User: My target is a SWIB domain-containing protein from Verrucomicrobiota.

Target sequence: MGEESSQTKTKRQPSAAFSKPVQPDEKLAAIIGHEPLPRTEITRKLWEYIRSHNLQDPAQKTFIKADDKLKEVFDGRDRVNMFEMTKLVFNHVSK

Starting nanobody: QVQLQESGGGTVQPGGSLKLSCSAAPEYFVLFSRVGWFRQAPGQEREFVAGIRLHVVITYYADSVKGRFTISRDNAMNAVYLQMNSVKAEDTAVYYCAAVSLEKKGIKEEDFAYWGQGTQVTVSS

This is the structural model for those sequences.
């Protein structure tokens, strides 16, 4: 009788995905460098860039305005929500 | 380092309401897939209370709080809230906010890698 205790198989170790370095592509590397980095470091460096270049929309802080470099990562968009930005950025890394 | 910060704890009468908040800096908040509330009363094991998936509107509740507690998110404030209504003496506990990283799919306590320091809720008549 199938008790699918689809249990268990937690195969992922705690924080494993966040600790494994991923390789930025050329578009993302123009912002954060070419060094493979854990995702937490990528978002930290990305937010340093955003703050230092005043790219947060002051009226709506959840939105990021693209400069020329970020526009390449944003697939041509001028302005994206920070959650969508995170999705777009992680399309520019290789596993 | 990732820091979750709870607030909103305090003393409330039975039947009353209280709203807890959990927040993080945006560079970390965007990396969470799920946020949950856990609670621990003295001498008890920590237990799940409620959880939410940050990128979609899917919520989860322990049976003991269904219909009384509501979890929600506020992306503008990088925060998750626990609205506690119709509180009972049994709800007295330290409430912890915890988060699951974007790549994990589970909602078991062991899947929560980031934890706040806790906020005390005391239900007293």
């Amino acid at each position: 009788m199938g008790e699918e205790s689809s249990q268990t198989k937690t195969k992922r170790q705690p924080s494993a995905a966040f600790s494994k370095p991923v390789q930025p592509d050329e578009k993302l590397a123009a912002i954060i460098g070419h060094e493979p980095l854990p995702r937490t470091e990528i978002t930290r460096k990305l937010w340093e860039y955003i703050r230092s270049h005043n790219l947060q929309d002051p009226a709506q802080k959840t939105f990021i305005k693209a400069d020329d470099k970020l526009k390449e990562v944003f697939d041509g968009r001028d302005r994206v929500n920070m959650f969508e930005m995170t999705k777009l950025v992680f399309n520019h890394v290789s596993k | 380092q990732v820091q979750l910060q709870e607030s909103g704890g305090g003393t409330v009468q039975p039947g009353g309401s209280l709203k807890l908040s959990c927040s993080a800096a945006p560079e970390y908040f965007v990396l969470f897939s799920r946020v949950g509330w856990f609670r621990q009363a003295p001498g008890q094991e920590r237990e799940f209370v409620a959880g939410i998936r940050l990128h979609v509107v899917i919520t989860y509740y322990a049976d003991s709080v269904k219909g009384r507690f509501t979890i929600s998110r506020d992306n503008a404030m990088n925060a998750v809230y626990l609205q506690m209504n119709s509180v009972k003496a049994e709800d007295t506990a330290v409430y912890y906010c915890a988060a699951v990283s974007l790549e994990k799919k589970g909602i078991k306590e062991e899947d929560f890698a980031y934890w706040g320091q806790g906020t005390q809720v005391t239900v007293s008549s």

How does the nanobody sit?

Reply: The structures and binding outcomes here are all computer predictions, not measurements. Numbering is sequential along each chain, with no antibody scheme.

CDR1 lies across the target's helices. Its P26 and E27 meet target W47, F29 and V30 meet F83, and L31 sits among F18, T40, T43 and F90. CDR2 also reaches target F83, while CDR3 gathers around F18, with binder E103 forming a salt bridge to R39.

User: What does E27F/S101D do to the nanobody?

Reply: E27 packs against target T43 and W47, with a backbone hydrogen bond to T43 and a salt bridge to R51. S101 touches target F18. The pair is predicted to impair binding, and no reliable pose emerges. Either the added bulk or the new charge could be responsible.

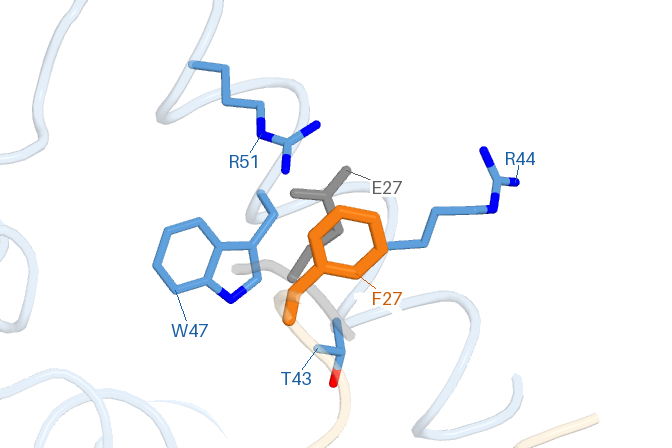
E27F near target T43, R44, W47 and R51, with the old side chain gray, the new one orange and target residues blue. In every panel, a dashed line is a polar contact in that particular model; the text follows the consensus of the predictions, so the two can differ.

User: And L31H?

Reply: L31 nestles among target F18, T40, T43 and F90. The design ranks lower, without a dependable pose. Polar histidine probably suits this largely nonpolar pocket poorly.

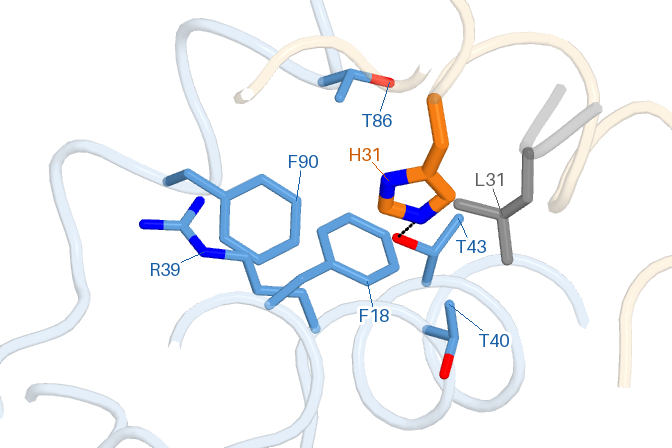
L31H with target F18, T40, T43 and F90.

User: What about V30N/L31F?

Reply: Besides L31, this replaces V30, which rests on target M82, F83 and T86. Computed binding goes down, and the placement is uncertain. Asparagine may be too polar, or phenylalanine too large.

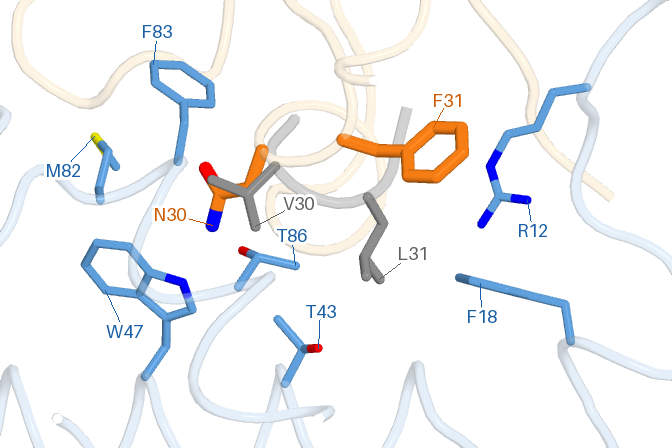
V30N/L31F with target F18, T43, M82, F83 and T86.

User: And L31F/L102A?

Reply: Both leucines contact target F18. The calculation disfavors the pair, again with no trustworthy pose. Crowding by binder F31 could explain both designs containing it, but it is never tested alone.

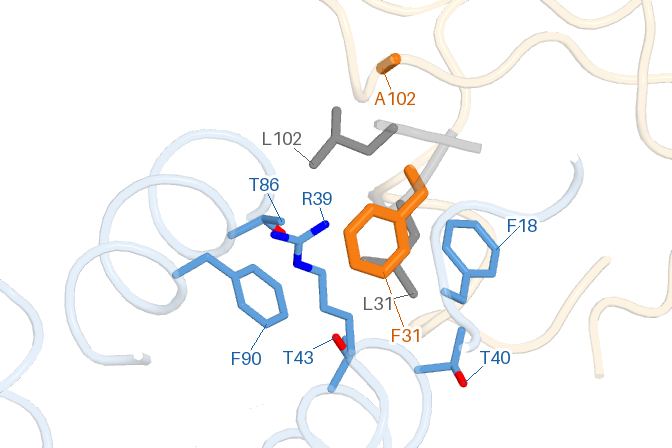
L31F/L102A with target F18, T40, T43 and F90.

User: What happens with H55E in CDR2?

Reply: H55 leans on target F83. The modelled interface improves, making this the parent sequence, the best so far and the base for further substitutions. E55 keeps that contact and forms a salt bridge with target K87, which likely outweighs repulsion from nearby target E84. The pose shifts, bringing binder L54 onto F83, while F29 loosens from it and E103 loses its bridge to target R39.

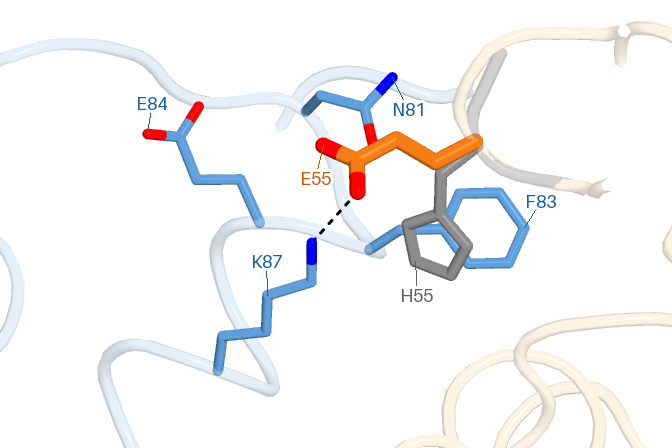
H55E with target F83, E84 and K87, the old binder overlaid on the new pose.

User: How does F29W/S101W fare?

Reply: F29 now only grazes target F83, and S101 touches F18. The design ranks higher and becomes the parent sequence. W29 merely brushes target M82 and F83, and W101 has no stable contact, so their own contacts hardly explain it. The benefit may be indirect, since binder V30 gains target T43 and framework N75 gains M82 and F83.

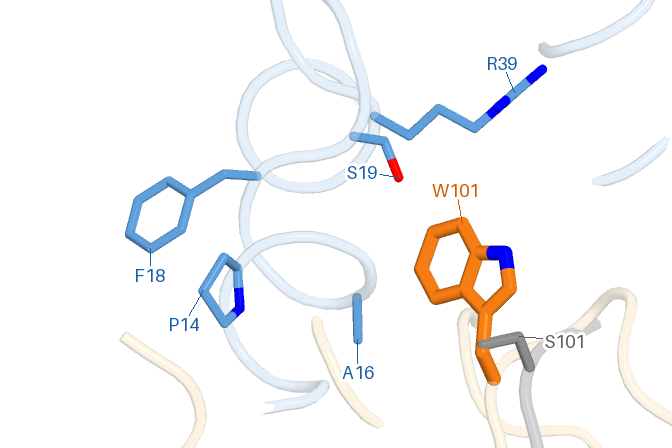
S101W with target P14, F18 and R39.

User: And Y28D/Y114W?

Reply: Neither tyrosine holds a consistent target contact in this parent. Computed binding goes up sharply, and both substitutions are carried forward. D28 forms a salt bridge with target R44, while W114 packs against target P14 and F18. Charge pairing and a broader aromatic surface may both contribute.

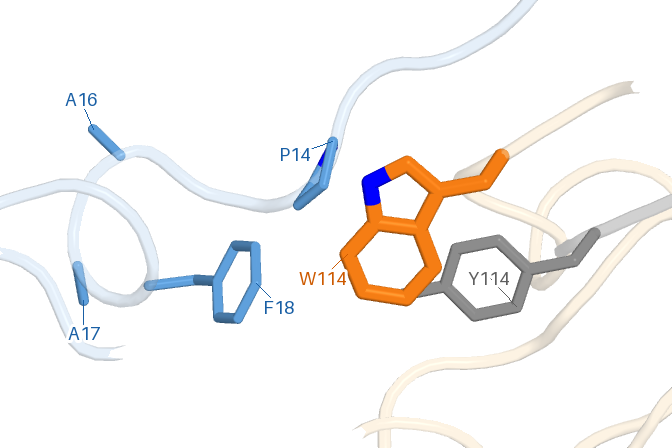
Y114W with target P14, A16, A17 and F18.

User: What if D28Y restores that tyrosine?

Reply: D28 is paired with target R44. The reversal is predicted to impair binding, so aspartate stays. Tyrosine touches target T40 but cannot replace the salt bridge, and binder E27 also loses its bridge to R51. This isolates a contribution from D28, probably through its charge.

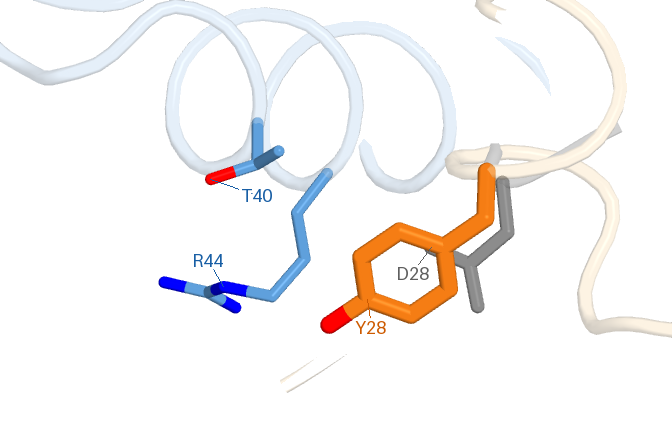
D28Y with target T40 and R44.

User: What about W29M?

Reply: W29 lightly touches target M82 and F83. The modelled interface deteriorates. Methionine just brushes F83, and the pose shifts, with binder M77 replacing N75 against those two target residues and V30 leaving target W47. The large indole may help position the loop.

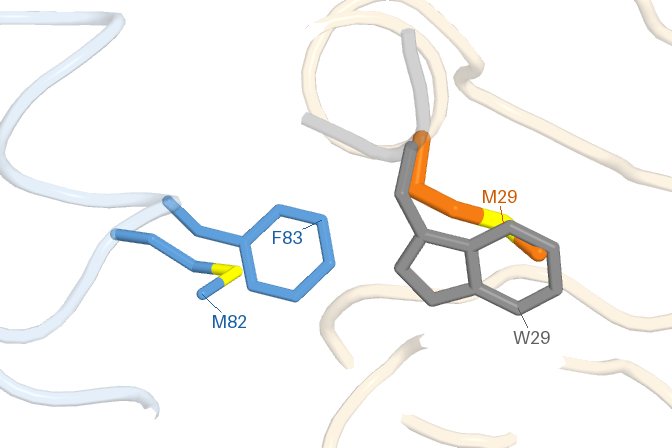
W29M with target M82 and F83.

User: And L54I?

Reply: L54 packs against target F83. The calculation favors isoleucine, giving a new parent sequence. I54 keeps that contact, but the pose adjusts: binder L102 moves from target K87 to F90, and A113 reaches F18, though V30 loses W47 and N75 loses M82. The different branching may seat CDR3 better against the target's aromatic rings.

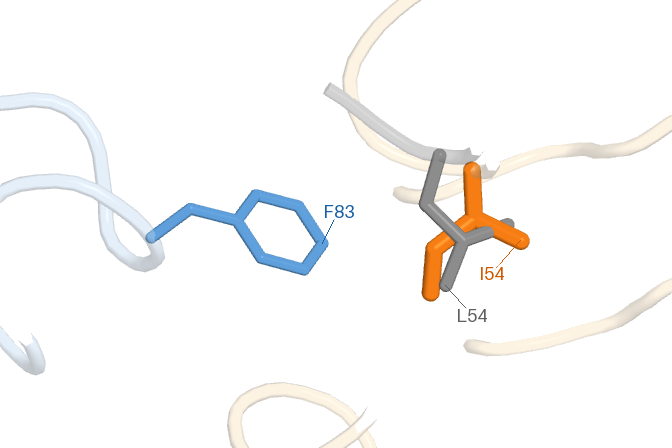
L54I with target F83.

User: What does K104I do?

Reply: K104 in CDR3 only skims target S15. Computed binding is essentially unchanged, and the parent stays. Isoleucine finds no lasting contact, suggesting a peripheral position.

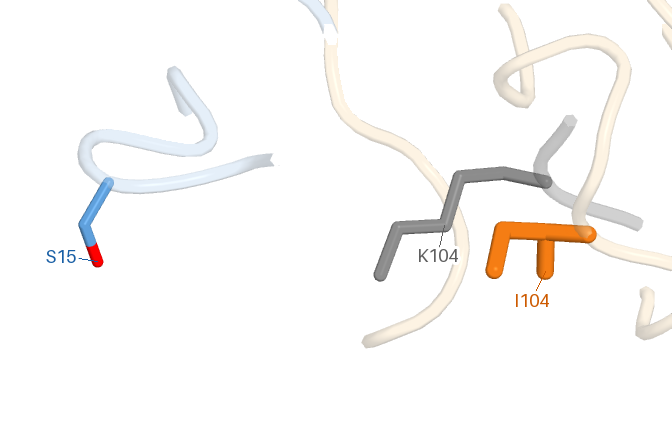
K104I with target S15.

User: And L102F/K108H?

Reply: L102 rests on target F90, while K108 has no regular partner. This design ranks lower. F102 touches target T86 and F90, and H108 stays unengaged. In the shifted pose, binder A113 loses target F18, and V30 trades packing on T86 for a backbone hydrogen bond to it and contact with W47. The larger ring may displace its neighbors, though K108H could contribute.

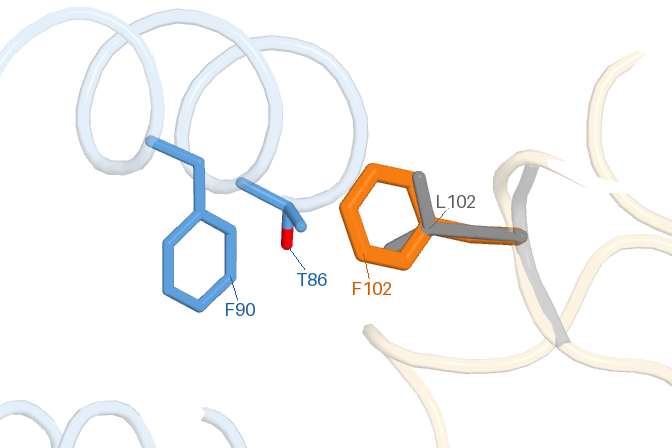
L102F with target T86 and F90.

User: What about F112N?

Reply: F112 makes no steady contact with the target. Computed binding goes down steeply. N112 reaches target P14, but the pose moves, breaking binder D28's bridge to R44 and pulling L102 off F90 and A113 off F18. Phenylalanine may support CDR3 from within the nanobody.

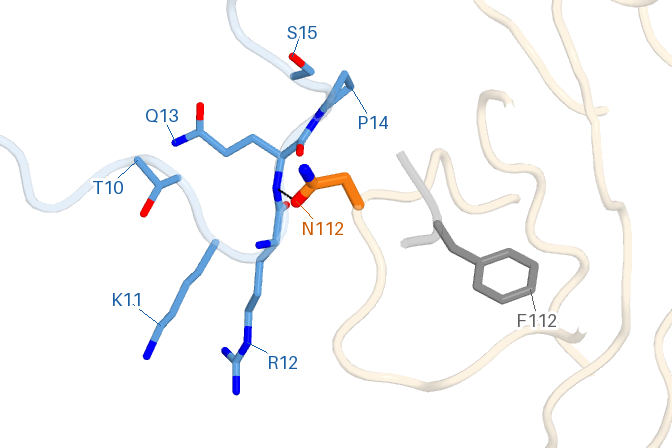
F112N with target R12, Q13, P14 and S15.

User: And G106V/A113G?

Reply: G106 has no persistent target contact, and A113 sits against target F18. The pair is strongly disfavored by the calculation. V106 finds no partner and G113 only grazes target P14, although binder L31 gains F18 and L102 gains K87. Losing alanine's methyl group could matter, as could moving glycines, which alters the shapes a loop can adopt.

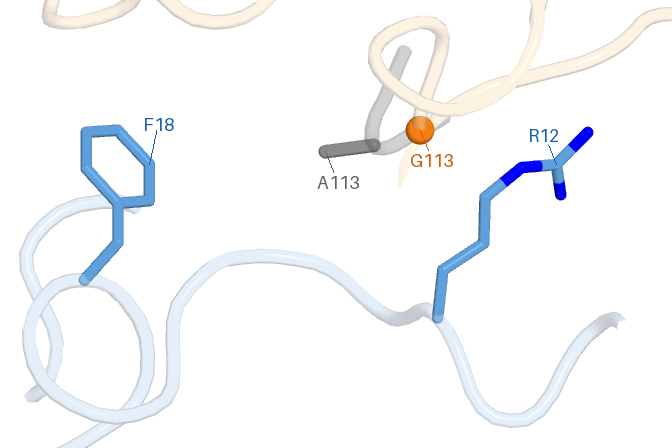
A113G with target R12 and F18.

User: How does V30L/E110N fare?

Reply: V30 fits among target T43, M82 and T86, while E110 has no firm target contact. The modelled interface deteriorates markedly. L30 touches target W47 and M82, N110 remains unengaged, and the shifted pose moves binder A113 from F18 to P14. Leucine may be too long for valine's niche, but E110N cannot be excluded.

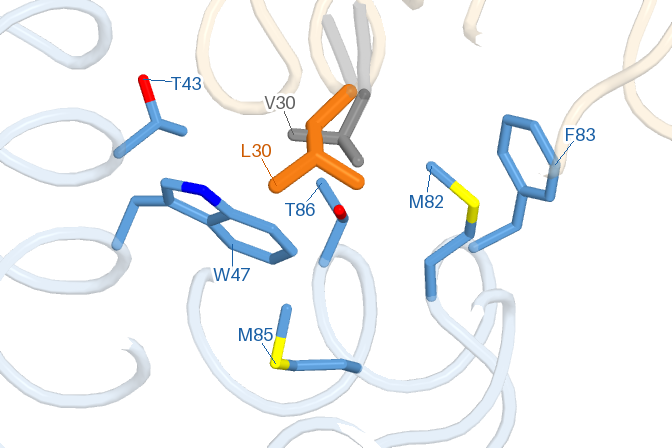
V30L with target T43, W47, M82 and T86.

User: And E27S?

Reply: E27 packs against target T43, R44 and W47, hydrogen-bonds to T43 through the backbone and pairs with R51. The design ranks about level, so the parent is retained. Despite a shift in pose, serine keeps everything except the salt bridge, which therefore looks dispensable. Loss of that bridge alone seems unlikely to explain the E27F/S101D result.

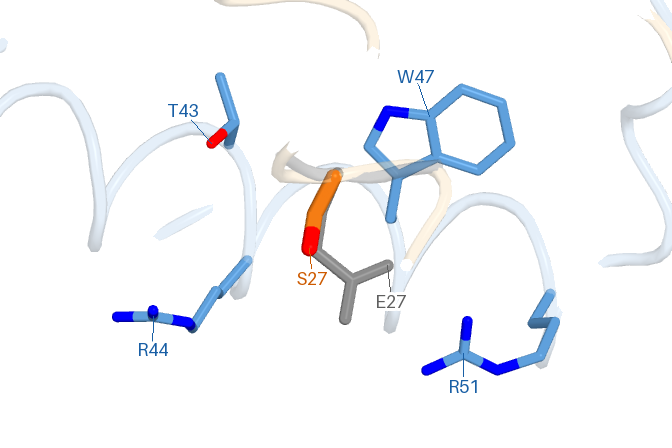
E27S with target T43, R44, W47 and R51.

User: What about F112Y/W114Y?

Reply: F112 lacks a stable target contact, and W114 packs against target F18. The pair is predicted to impair binding greatly. Y112 stays unengaged and Y114 only brushes target T40. As the pose shifts, binder L31 gains F18, but V30 loses T86, L102 loses F90 and A113 loses F18. The smaller ring at 114 or the added hydroxyl at 112 may unseat CDR3.

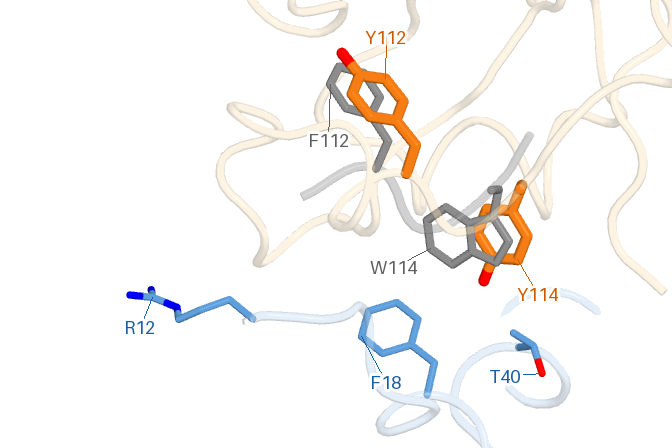
F112Y/W114Y with target R12, F18 and T40.

User: Which design ranks highest overall?

Reply: The one carrying Y28D/F29W/L54I/H55E/S101W/Y114W, which ranks far above the start and has a confidently predicted interface. In its model, W29 packs against target F83, and W101 against F18 and R39.

Its sequence is: QVQLQESGGGTVQPGGSLKLSCSAAPEDWVLFSRVGWFRQAPGQEREFVAGIRIEVVITYYADSVKGRFTISRDNAMNAVYLQMNSVKAEDTAVYYCAAVWLEKKGIKEEDFAWWGQGTQVTVSS

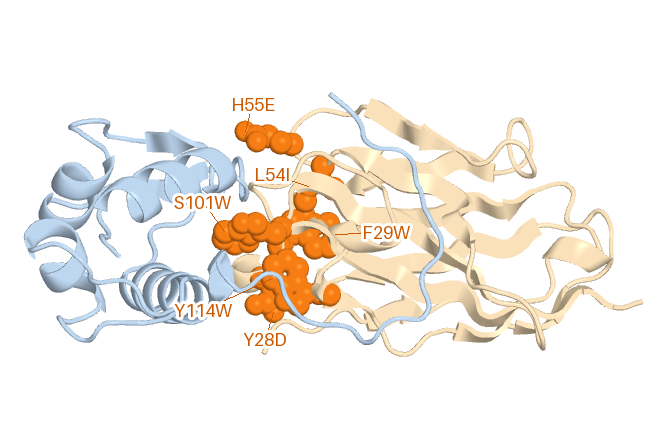
The final complex, with the target pale blue, the binder pale orange and side chains that differ from the start as orange spheres.

User: So what does this target want from a binder?

Reply: The predictions favor nonpolar packing on its helices, supported by well-placed acidic side chains. Binder D28 pairs with target R44 and E55 with K87, and each is supported by a single-substitution comparison. At binder 27, serine does about as well as glutamate, and position 104 tolerates isoleucine.

In the favored design, aliphatic V30 and L31 fill the space around target T40, T43, M82, T86 and F90, while P26 covers W47. Target F83 takes a large aromatic at binder 29 and isoleucine at 54. L102 meets target F90, and W101, A113 and W114 surround F18, though their individual contributions are not isolated.

The calculation argues against histidine at binder 31, methionine at 29, tyrosine at 28 and asparagine in place of F112, which appears to matter without steadily touching the target. With less certainty, because they come in pairs, it also argues against enlarging 30, 31 or 102, making 30 polar, or shrinking 113 or 114.